Researcher: The target is a ketosteroid isomerase-related protein from Bradyrhizobium.

Target sequence: MPSHVDLAKLFLNILGSGNLSSLKDIFSEDIRIEYPGLRAVTGSGKVVLLLKRIFSQFETLRFEALDFIQDGEKLCVTWKNDGRLKTGDAFRNEGATVLHIKNGAIDYVSDYFKYDRKDTQP

Starting nanobody, numbered sequentially along the chain: QVQLVESGGGLVQAGGSLRLSCAASGSSGRFLAEGWYRQAPGKQRELVAAIGLFGNIEYADSVKGRFTLSRDNAKNTVYLQMNSLKPEDTAVYYCNVDDLTEYWGQGTQVTVSS

Modelled complex:
């Protein structure tokens, strides 16, 4: 049986895998996501679609989970990532993801990036 | 609901320059992608340049080195600087944004004369 930590690692692995359809198997129907800069999106289908459009921009992407802080249903995972955009550009980011996990499913995701948007623009 | 206001088109001599602007309103955040497409008479609409969420920019091969896409986040506006214009660049240019729904501008005519 996967722990909350195992579920968070699986989530990050799926984001880097290019096979995001399996996210629906770990999301609740009413999942809500708050992705930096975008308005919040609710619903498993819409959240999977959003994440597909975001992460389809990468040719490669790998996450490294660093720390896990858990209190009840809430889990914060810190991470680094690196990869390559389909344009050929190298990419890296660092941040934290707050997850709410209930009944073995993720029902909330909020990402926090270490870098400002202006710092990541070309 | 997003509204796009395009400006900057017109008639220019070959070798000249134009700068197109697309200001977006009605959005509570930024977009997954923003950019410009063009359609010449009798041709399909084609990508000219687009900027993604991570600042990655894609250009059509025919415009690389001549056109530059940029974004002003404070004004929610994208710009297309078009240099070394050729008659083949003559088209209606459309602003496009993606926010899980695609939005299109009304189009602005660019005509490049010999």
């Amino acid at each position: 049986m996967p722990s909350h930590v195992d579920l968070a690692k699986l989530f990050l692995n799926i984001l880097g895998s290019g096979n995001l359809s399996s996210l629906k198997d770990i999301f609740s129907e009413d999942i809500r996501i708050e992705y930096p800069g975008l308005r919040a999106v609710t619903g498993s289908g819409k959240v999977v679609l959003l994440l597909k459009r975001i992460f389809s921009q990468f040719e490669t992407l790998r996450f490294e989970a660093l720390d896990f802080i858990q209190d009840g249903e809430k889990l914060c995972v810190t991470w680094k990532n690196d990869g390559r955009l389909k344009t050929g550009d190298a990419f890296r980011n660092e941040g934290a993801t707050v997850l709410h996990i209930k009944n073995g499913a993720i029902d909330y995701v909020s990402d926090y990036f270490k870098y400002d948007r202006k710092d990541t623009q070309p | 609901q997003v509204q796009l206001v395009e400006s900057g088109g017109g008639l220019v001599q070959a070798g000249g320059s134009l700068r197109l602007s697309c200001a977006a309103s009605g959005s509570s955040g930024r977009f997954l992608a923003e950019g410009w497409y063009r359609q010449a008479p009798g041709k399909q609409r084609e990508l000219v340049a687009a900027i993604g969420l991570f600042g990655n920019i894609e250009y059509a091969d025919s415009v690389k080195g001549r056109f530059t896409l940029s974004r002003d986040n404070a004004k929610n506006t994208v710009y297309l600087q078009m240099n070394s214009l050729k008659p083949e660049d003559t088209a209606v240019y459309y602003c496009n944004v993606d926010d899980l729904t695609e939005y299109w501008g009304q189009g602005t005519q660019v005509t490049v004369s010999s």

Modeller: Every structure and outcome here comes from computational prediction, and none is measured in an experiment.

Researcher: What does N56Q+L100F do to the starting nanobody?

Modeller: It is predicted to impair binding. In the parent sequence, CDR2 Asn56 rests on target Leu85, while CDR3 Leu100 lies against the target's helical Leu49, Leu50 and Arg53. The variant cannot be placed reliably, and the pair does not show which substitution is responsible.

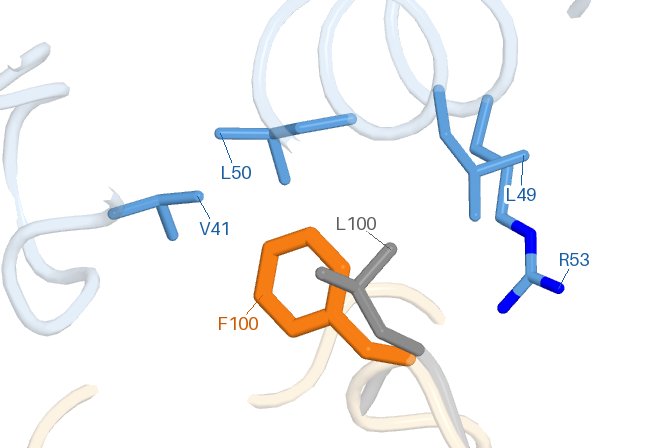
L100F is overlaid on the parent's pose near target Val41, Leu49, Leu50 and Arg53, with the old side chain gray, the new one orange and target residues blue. Dashes in these pictures mark polar contacts in a single prediction; a bond that most other predictions lack is treated as absent in the text.

Researcher: And L32W, in CDR1?

Modeller: That comes out far behind in the prediction. Binder Leu32 fits against target Leu50, Arg53 and Ile54. Tryptophan may be too bulky for that spot on the helix, though there is no dependable pose to confirm it.

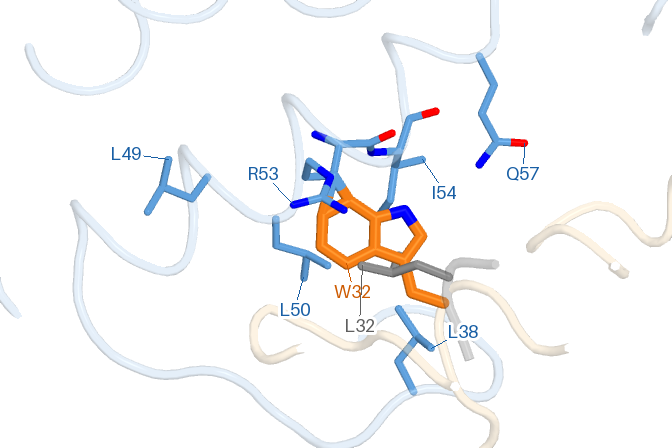
L32W is shown with target Leu50, Arg53 and Ile54.

Researcher: What about L100F alone?

Modeller: It is predicted to impair binding in this parent sequence. Binder Leu100 combines nonpolar packing with a backbone hydrogen bond to target Arg53. Phenylalanine is also nonpolar, but the variant's placement is uncertain, so the contacts do not explain the setback.

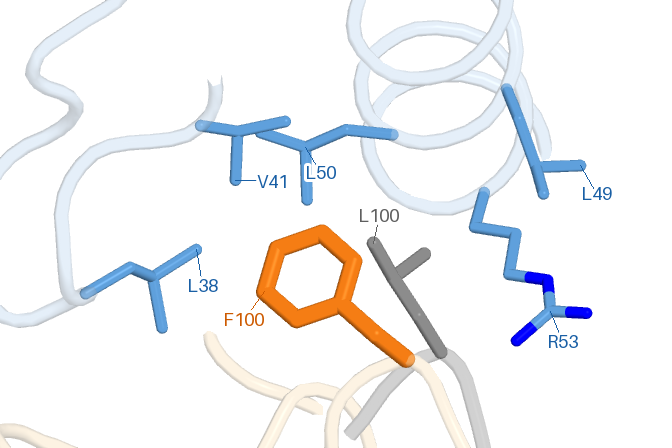
L100F is overlaid on the parent's pose beside target Leu49, Leu50 and Arg53.

Researcher: How does L100D compare?

Modeller: It also comes out behind, with no trustworthy pose. A carboxylate is probably costly to strip of water beside target Leu49 and Leu50, even with Arg53 nearby.

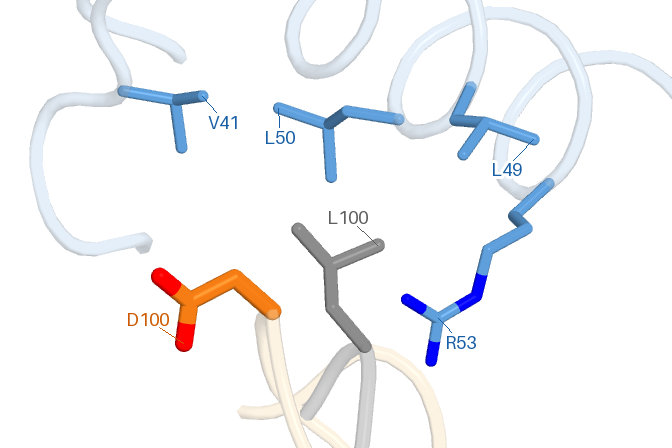
L100D is shown with target Val41, Leu49, Leu50 and Arg53.

Researcher: What happens with R30Q+G55Y?

Modeller: The pair is predicted to improve binding and enters the parent sequence. In CDR1, Arg30 holds a positive charge near target Arg117. Gln30 hydrogen-bonds to that arginine instead and keeps the backbone bond to target Gly37. In CDR2, Tyr55 lies against target Arg117 and Lys118, where glycine has no steady contact. Binder Phe54 also gains contacts with target Arg117 and Gln121, and binder Leu100 with target Val41. Both reduced repulsion and added packing could contribute.

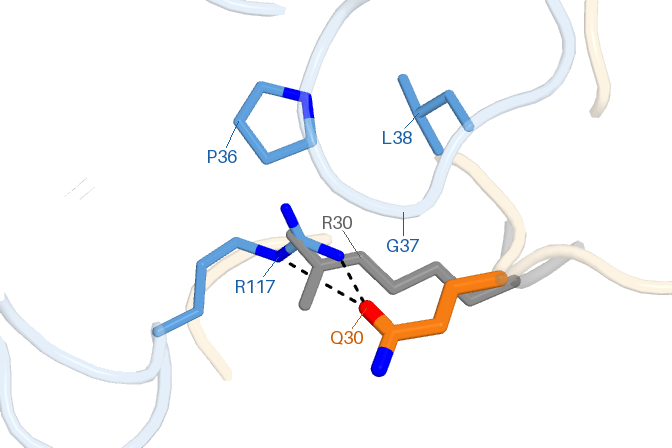
R30Q is shown with target Gly37 and Arg117.

Researcher: What about L53D, in CDR2?

Modeller: The prediction puts it far behind. Binder Leu53 nestles against target Leu38, Ile54 and Arg117, with a backbone hydrogen bond to that arginine. The variant has no reliable placement, plausibly because aspartate brings charge into a largely nonpolar contact.

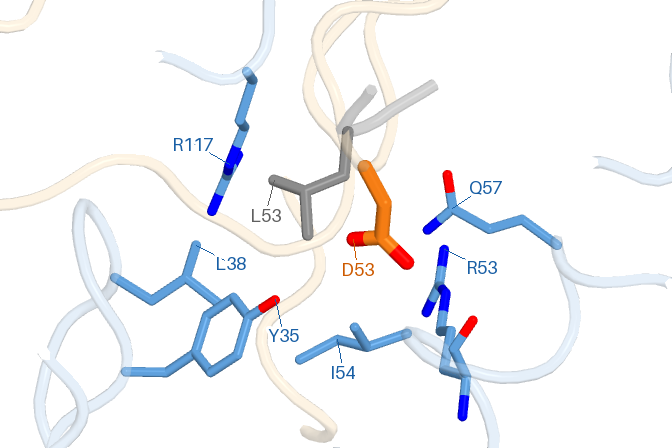
L53D is shown with target Leu38, Ile54 and Arg117.

Researcher: And S27E+L53K?

Modeller: This variant is predicted to impair binding, and its pose is unresolved. CDR1 Ser27 only grazes target Arg39, so charging the well-packed binder position 53 seems the likelier cause, although the substitutions are not separated.

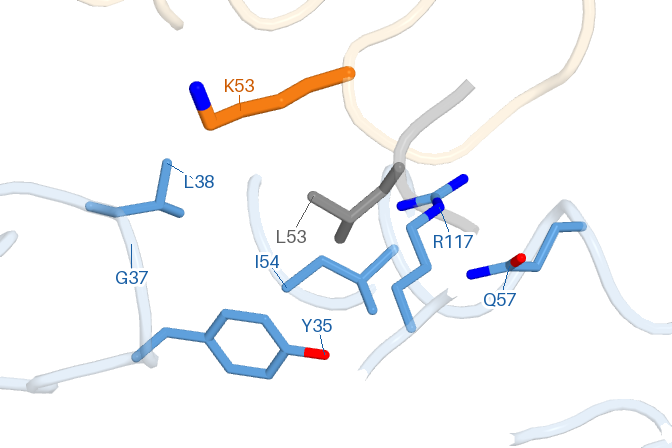
L53K is shown with target Tyr35, Leu38, Ile54 and Arg117.

Researcher: How does N56Q fare by itself?

Modeller: It comes out far ahead in the prediction and is carried forward. In this parent sequence, Asn56 merely brushes target Leu85, Thr87 and Gln121. Gln56 settles against Leu85 and Thr87 and hydrogen-bonds to target Gln57, so the extra methylene appears to provide useful reach. Binder Leu32 gains a backbone bond to Gln57 too, while Phe54 loses its packing there and Leu100 leaves target Val41.

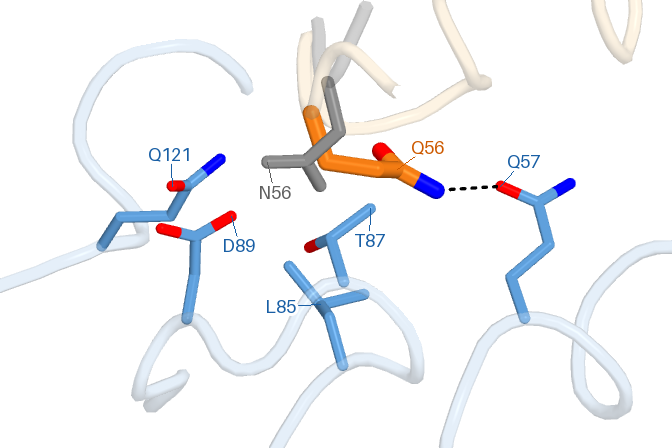
N56Q is shown with target Gln57, Leu85 and Thr87.

Researcher: What does T101P do in CDR3?

Modeller: It is predicted to improve binding and joins the parent sequence. Threonine and proline both just skim target Arg53, but neighbouring binder Leu100 gains packing against that residue. Proline may restrain the loop in a suitable shape.

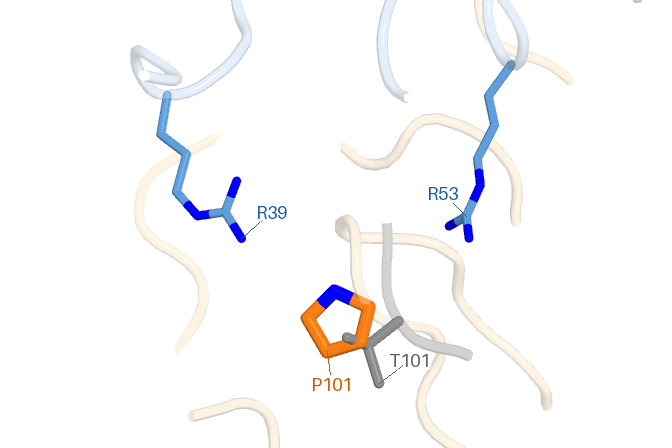
T101P is shown with target Arg39 and Arg53.

Researcher: And F54Y+D99E, in CDR2 and CDR3?

Modeller: Together they are predicted to impair binding greatly. Binder Phe54 sits among target Ile54, Phe58, Leu85, Phe91 and Arg117. Tyrosine adds a hydrogen bond to target Tyr35 and contact with Thr120, but loses Ile54 and Leu85. Binder Asp99 has a backbone bond to target Arg39, whereas Glu99 finds no steady partner. Binder Gln30 also loses its bond to target Arg117, and Leu32 its bond to target Gln57. Either substitution might drive this rearrangement.

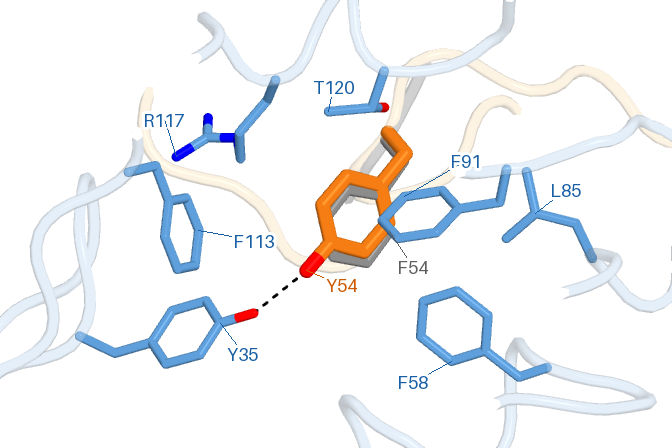
F54Y is shown with target Tyr35, Phe58, Leu85 and Phe91.

Researcher: What about Q56E+L100G?

Modeller: That falls far behind in the prediction, without a credible pose. Glutamate puts a charge where binder Gln56 hydrogen-bonds to target Gln57, and glycine removes the side chain covering target Leu49, Leu50 and Arg53. Both could be costly.

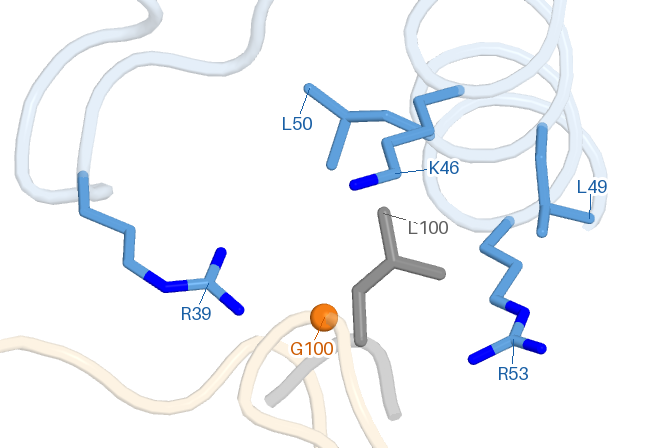
L100G is overlaid on the parent's pose near target Leu49, Leu50 and Arg53.

Researcher: How does F54W+D98F fare?

Modeller: It comes out behind. Binder Trp54 keeps target Phe58, Phe91 and Arg117, but trades Ile54 and Leu85 for Thr120. In CDR3, Phe98 still touches target Arg53 but cannot form the salt bridge that Asp98 makes. The cost may lie in pocket fit, charge pairing or both.

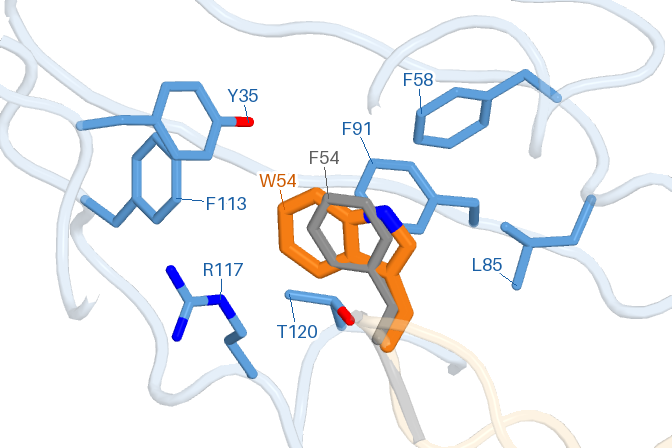
F54W is shown with target Phe58, Phe91, Arg117 and Thr120.

Researcher: And G29A, in CDR1?

Modeller: Predicted binding is essentially unchanged, so the parent sequence stays. Binder Gly29 grazes target Gly37, while alanine reaches target Leu38. That small contact apparently adds little.

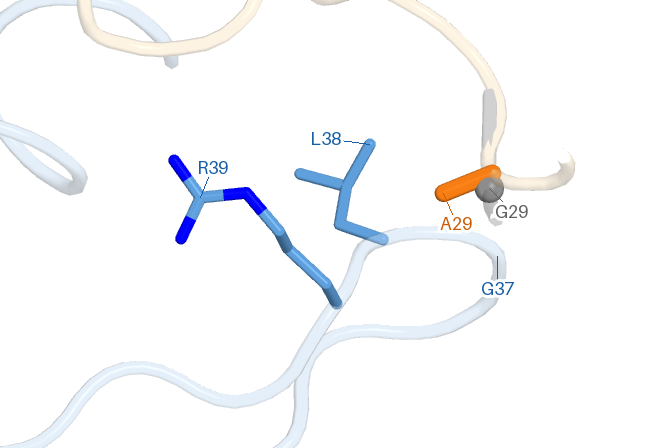
G29A is shown with target Gly37, Leu38 and Arg39.

Researcher: What happens with L53I+Q56R?

Modeller: It is predicted to impair binding severely. Binder Ile53 keeps leucine's packing partners, and Arg56 forms a salt bridge with target Asp89. However, target Gln57 loses its hydrogen bonds to binder positions 32, 53 and 56. The new charge pair seems a poor exchange for that network.

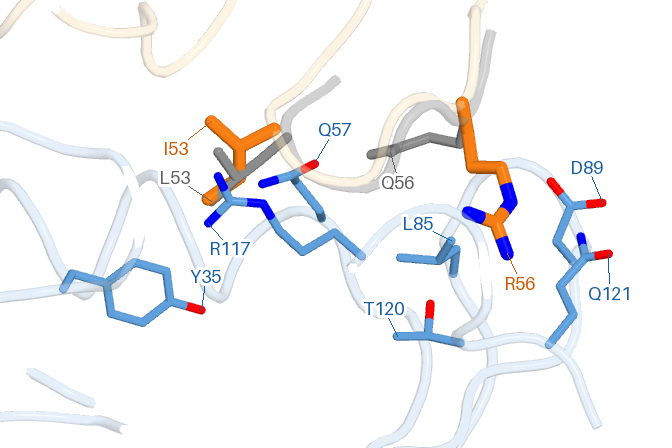
L53I+Q56R is shown with target Tyr35, Gln57, Leu85 and Asp89.

Researcher: What about L53W?

Modeller: It comes out about level and is not kept. Binder Trp53 preserves the backbone bonds to target Gln57 and Arg117 and extends its packing to Pro36, Leu38 and Phe113. There seems to be room for a large hydrophobic side chain, but more contact brings no predicted gain.

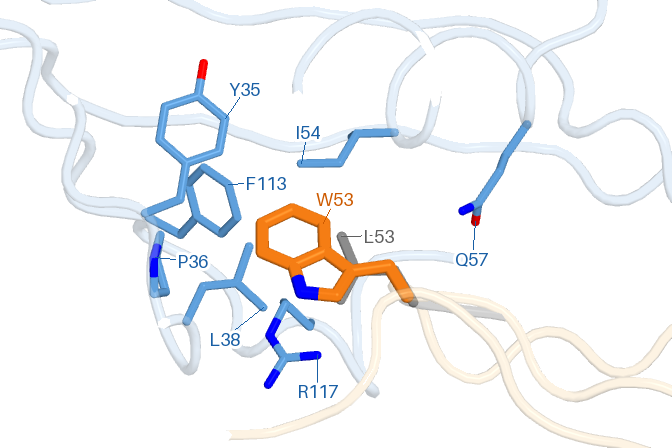
L53W is shown with target Tyr35, Pro36, Leu38 and Phe113.

Researcher: And F54D?

Modeller: The prediction leaves it far behind, with no reliable placement. Aspartate removes the binder ring that fits against target Phe58 and Phe91, and probably leaves a charge facing a hydrophobic pocket.

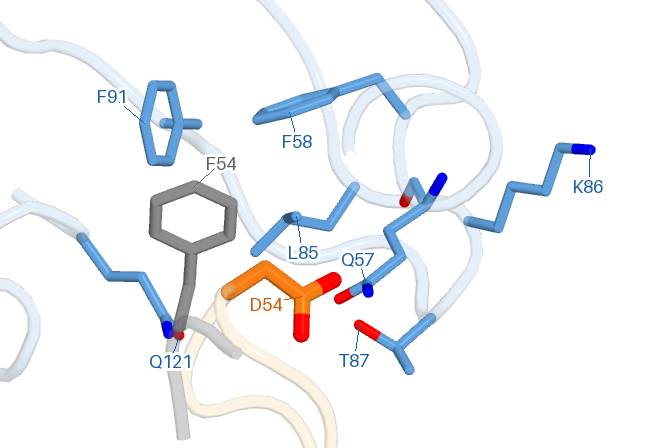
F54D is overlaid on the parent's pose near target Phe58, Leu85 and Phe91.

Researcher: How does L53I+I57L do, both in CDR2?

Modeller: It roughly ties with the parent sequence, which is retained. Binder Ile53 shifts its packing but keeps the backbone bonds to target Gln57 and Arg117, and binder position 57 only brushes target Thr87 either way. Isoleucine thus looks tolerable, which points to Q56R as the likelier problem in L53I+Q56R.

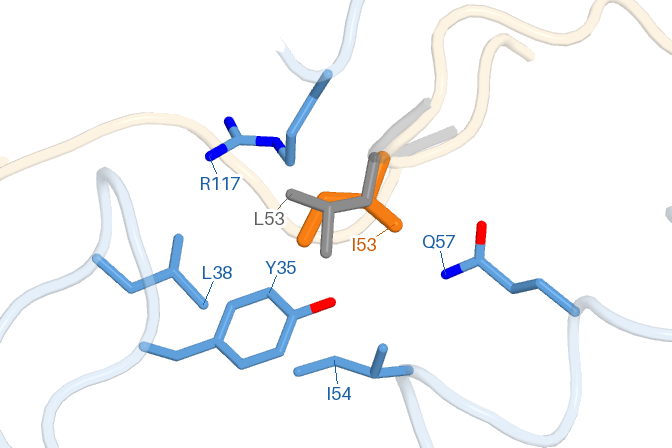
L53I is shown with target Tyr35, Leu38, Gln57 and Arg117.

Researcher: What does G29Y+L100F do?

Modeller: It is predicted to improve binding, and both substitutions are carried forward. Binder Tyr29 lies against target Leu38 and Arg39, beyond glycine's reach. Binder Phe100 keeps target Leu49, Leu50 and Arg53 and adds Val41. Since L100F alone comes out behind in the starting sequence, either Tyr29 supplies the gain or the altered interface now suits phenylalanine.

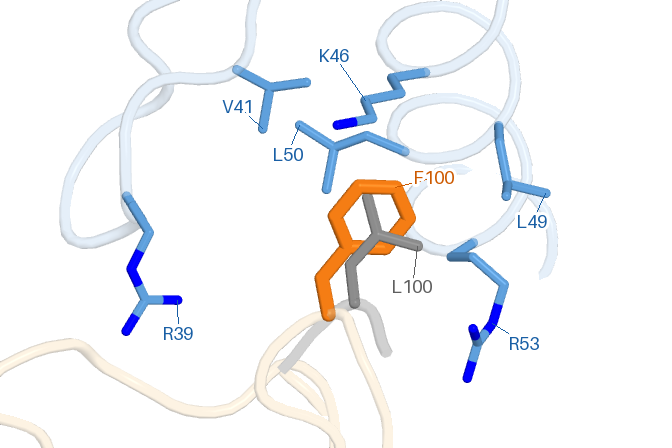
L100F is shown with target Val41, Leu49, Leu50 and Arg53.

Researcher: And F54L+E102L?

Modeller: That comes out far behind in the prediction. Binder Leu54 still touches target Phe58 and Phe91 and picks up Gln57, but loses Ile54 and Leu85. In CDR3, Glu102 skims target Arg53, while Leu102 makes no lasting contact. Backbone bonds from binder Leu32 to target Gln57 and from binder Asp99 to target Arg39 also disappear. Leucine may underfill the pocket, though E102L could share the blame.

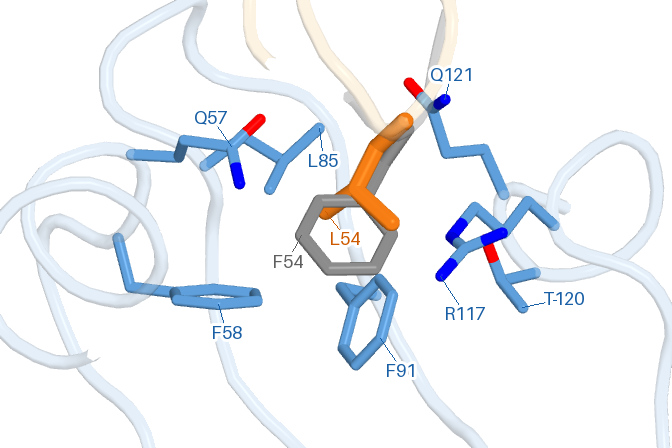
F54L is shown with target Gln57, Phe58, Leu85 and Phe91.

Researcher: Which design is best overall?

Modeller: The one carrying G29Y+R30Q+G55Y+N56Q+L100F+T101P. It comes out far ahead of the start in the prediction, with a confidently modelled interface.

Final sequence: QVQLVESGGGLVQAGGSLRLSCAASGSSYQFLAEGWYRQAPGKQRELVAAIGLFYQIEYADSVKGRFTLSRDNAKNTVYLQMNSLKPEDTAVYYCNVDDFPEYWGQGTQVTVSS

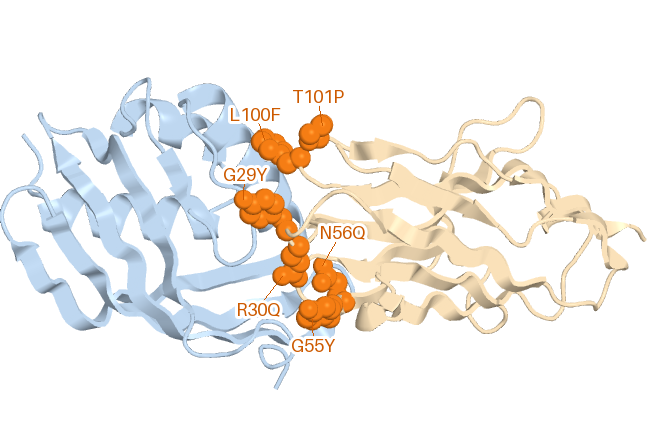
The final complex is shown with the target pale blue, the binder pale orange and side chains that differ from the start as orange spheres.

Researcher: So what does this target want from a binder?

Modeller: The predictions favor a hydrophobic centre. Binder Leu32 and a leucine or phenylalanine at 100, depending on context, cover the target helix around Leu50. Binder position 53 accepts leucine, isoleucine or tryptophan. Binder Phe54 appears more exacting in the pocket by target Phe58 and Phe91: every variant replacing it falls behind, although most carry a second substitution.

Around that centre, they favor neutral amides at binder positions 30 and 56, hydrogen-bonding to target Arg117 and Gln57 respectively, and aspartates at 98 and 99, pairing with target Arg53 and Arg39. Binder tyrosines at 29 and 55 extend the packing, though neither is assessed alone, and Pro101 may steady CDR3.

The predictions argue against charge at binder positions 53, 54 and 100, and against tryptophan at 32. Less directly, they disfavor charge at 56, glycine at 100 and substitutions that break the hydrogen bonds to target Gln57.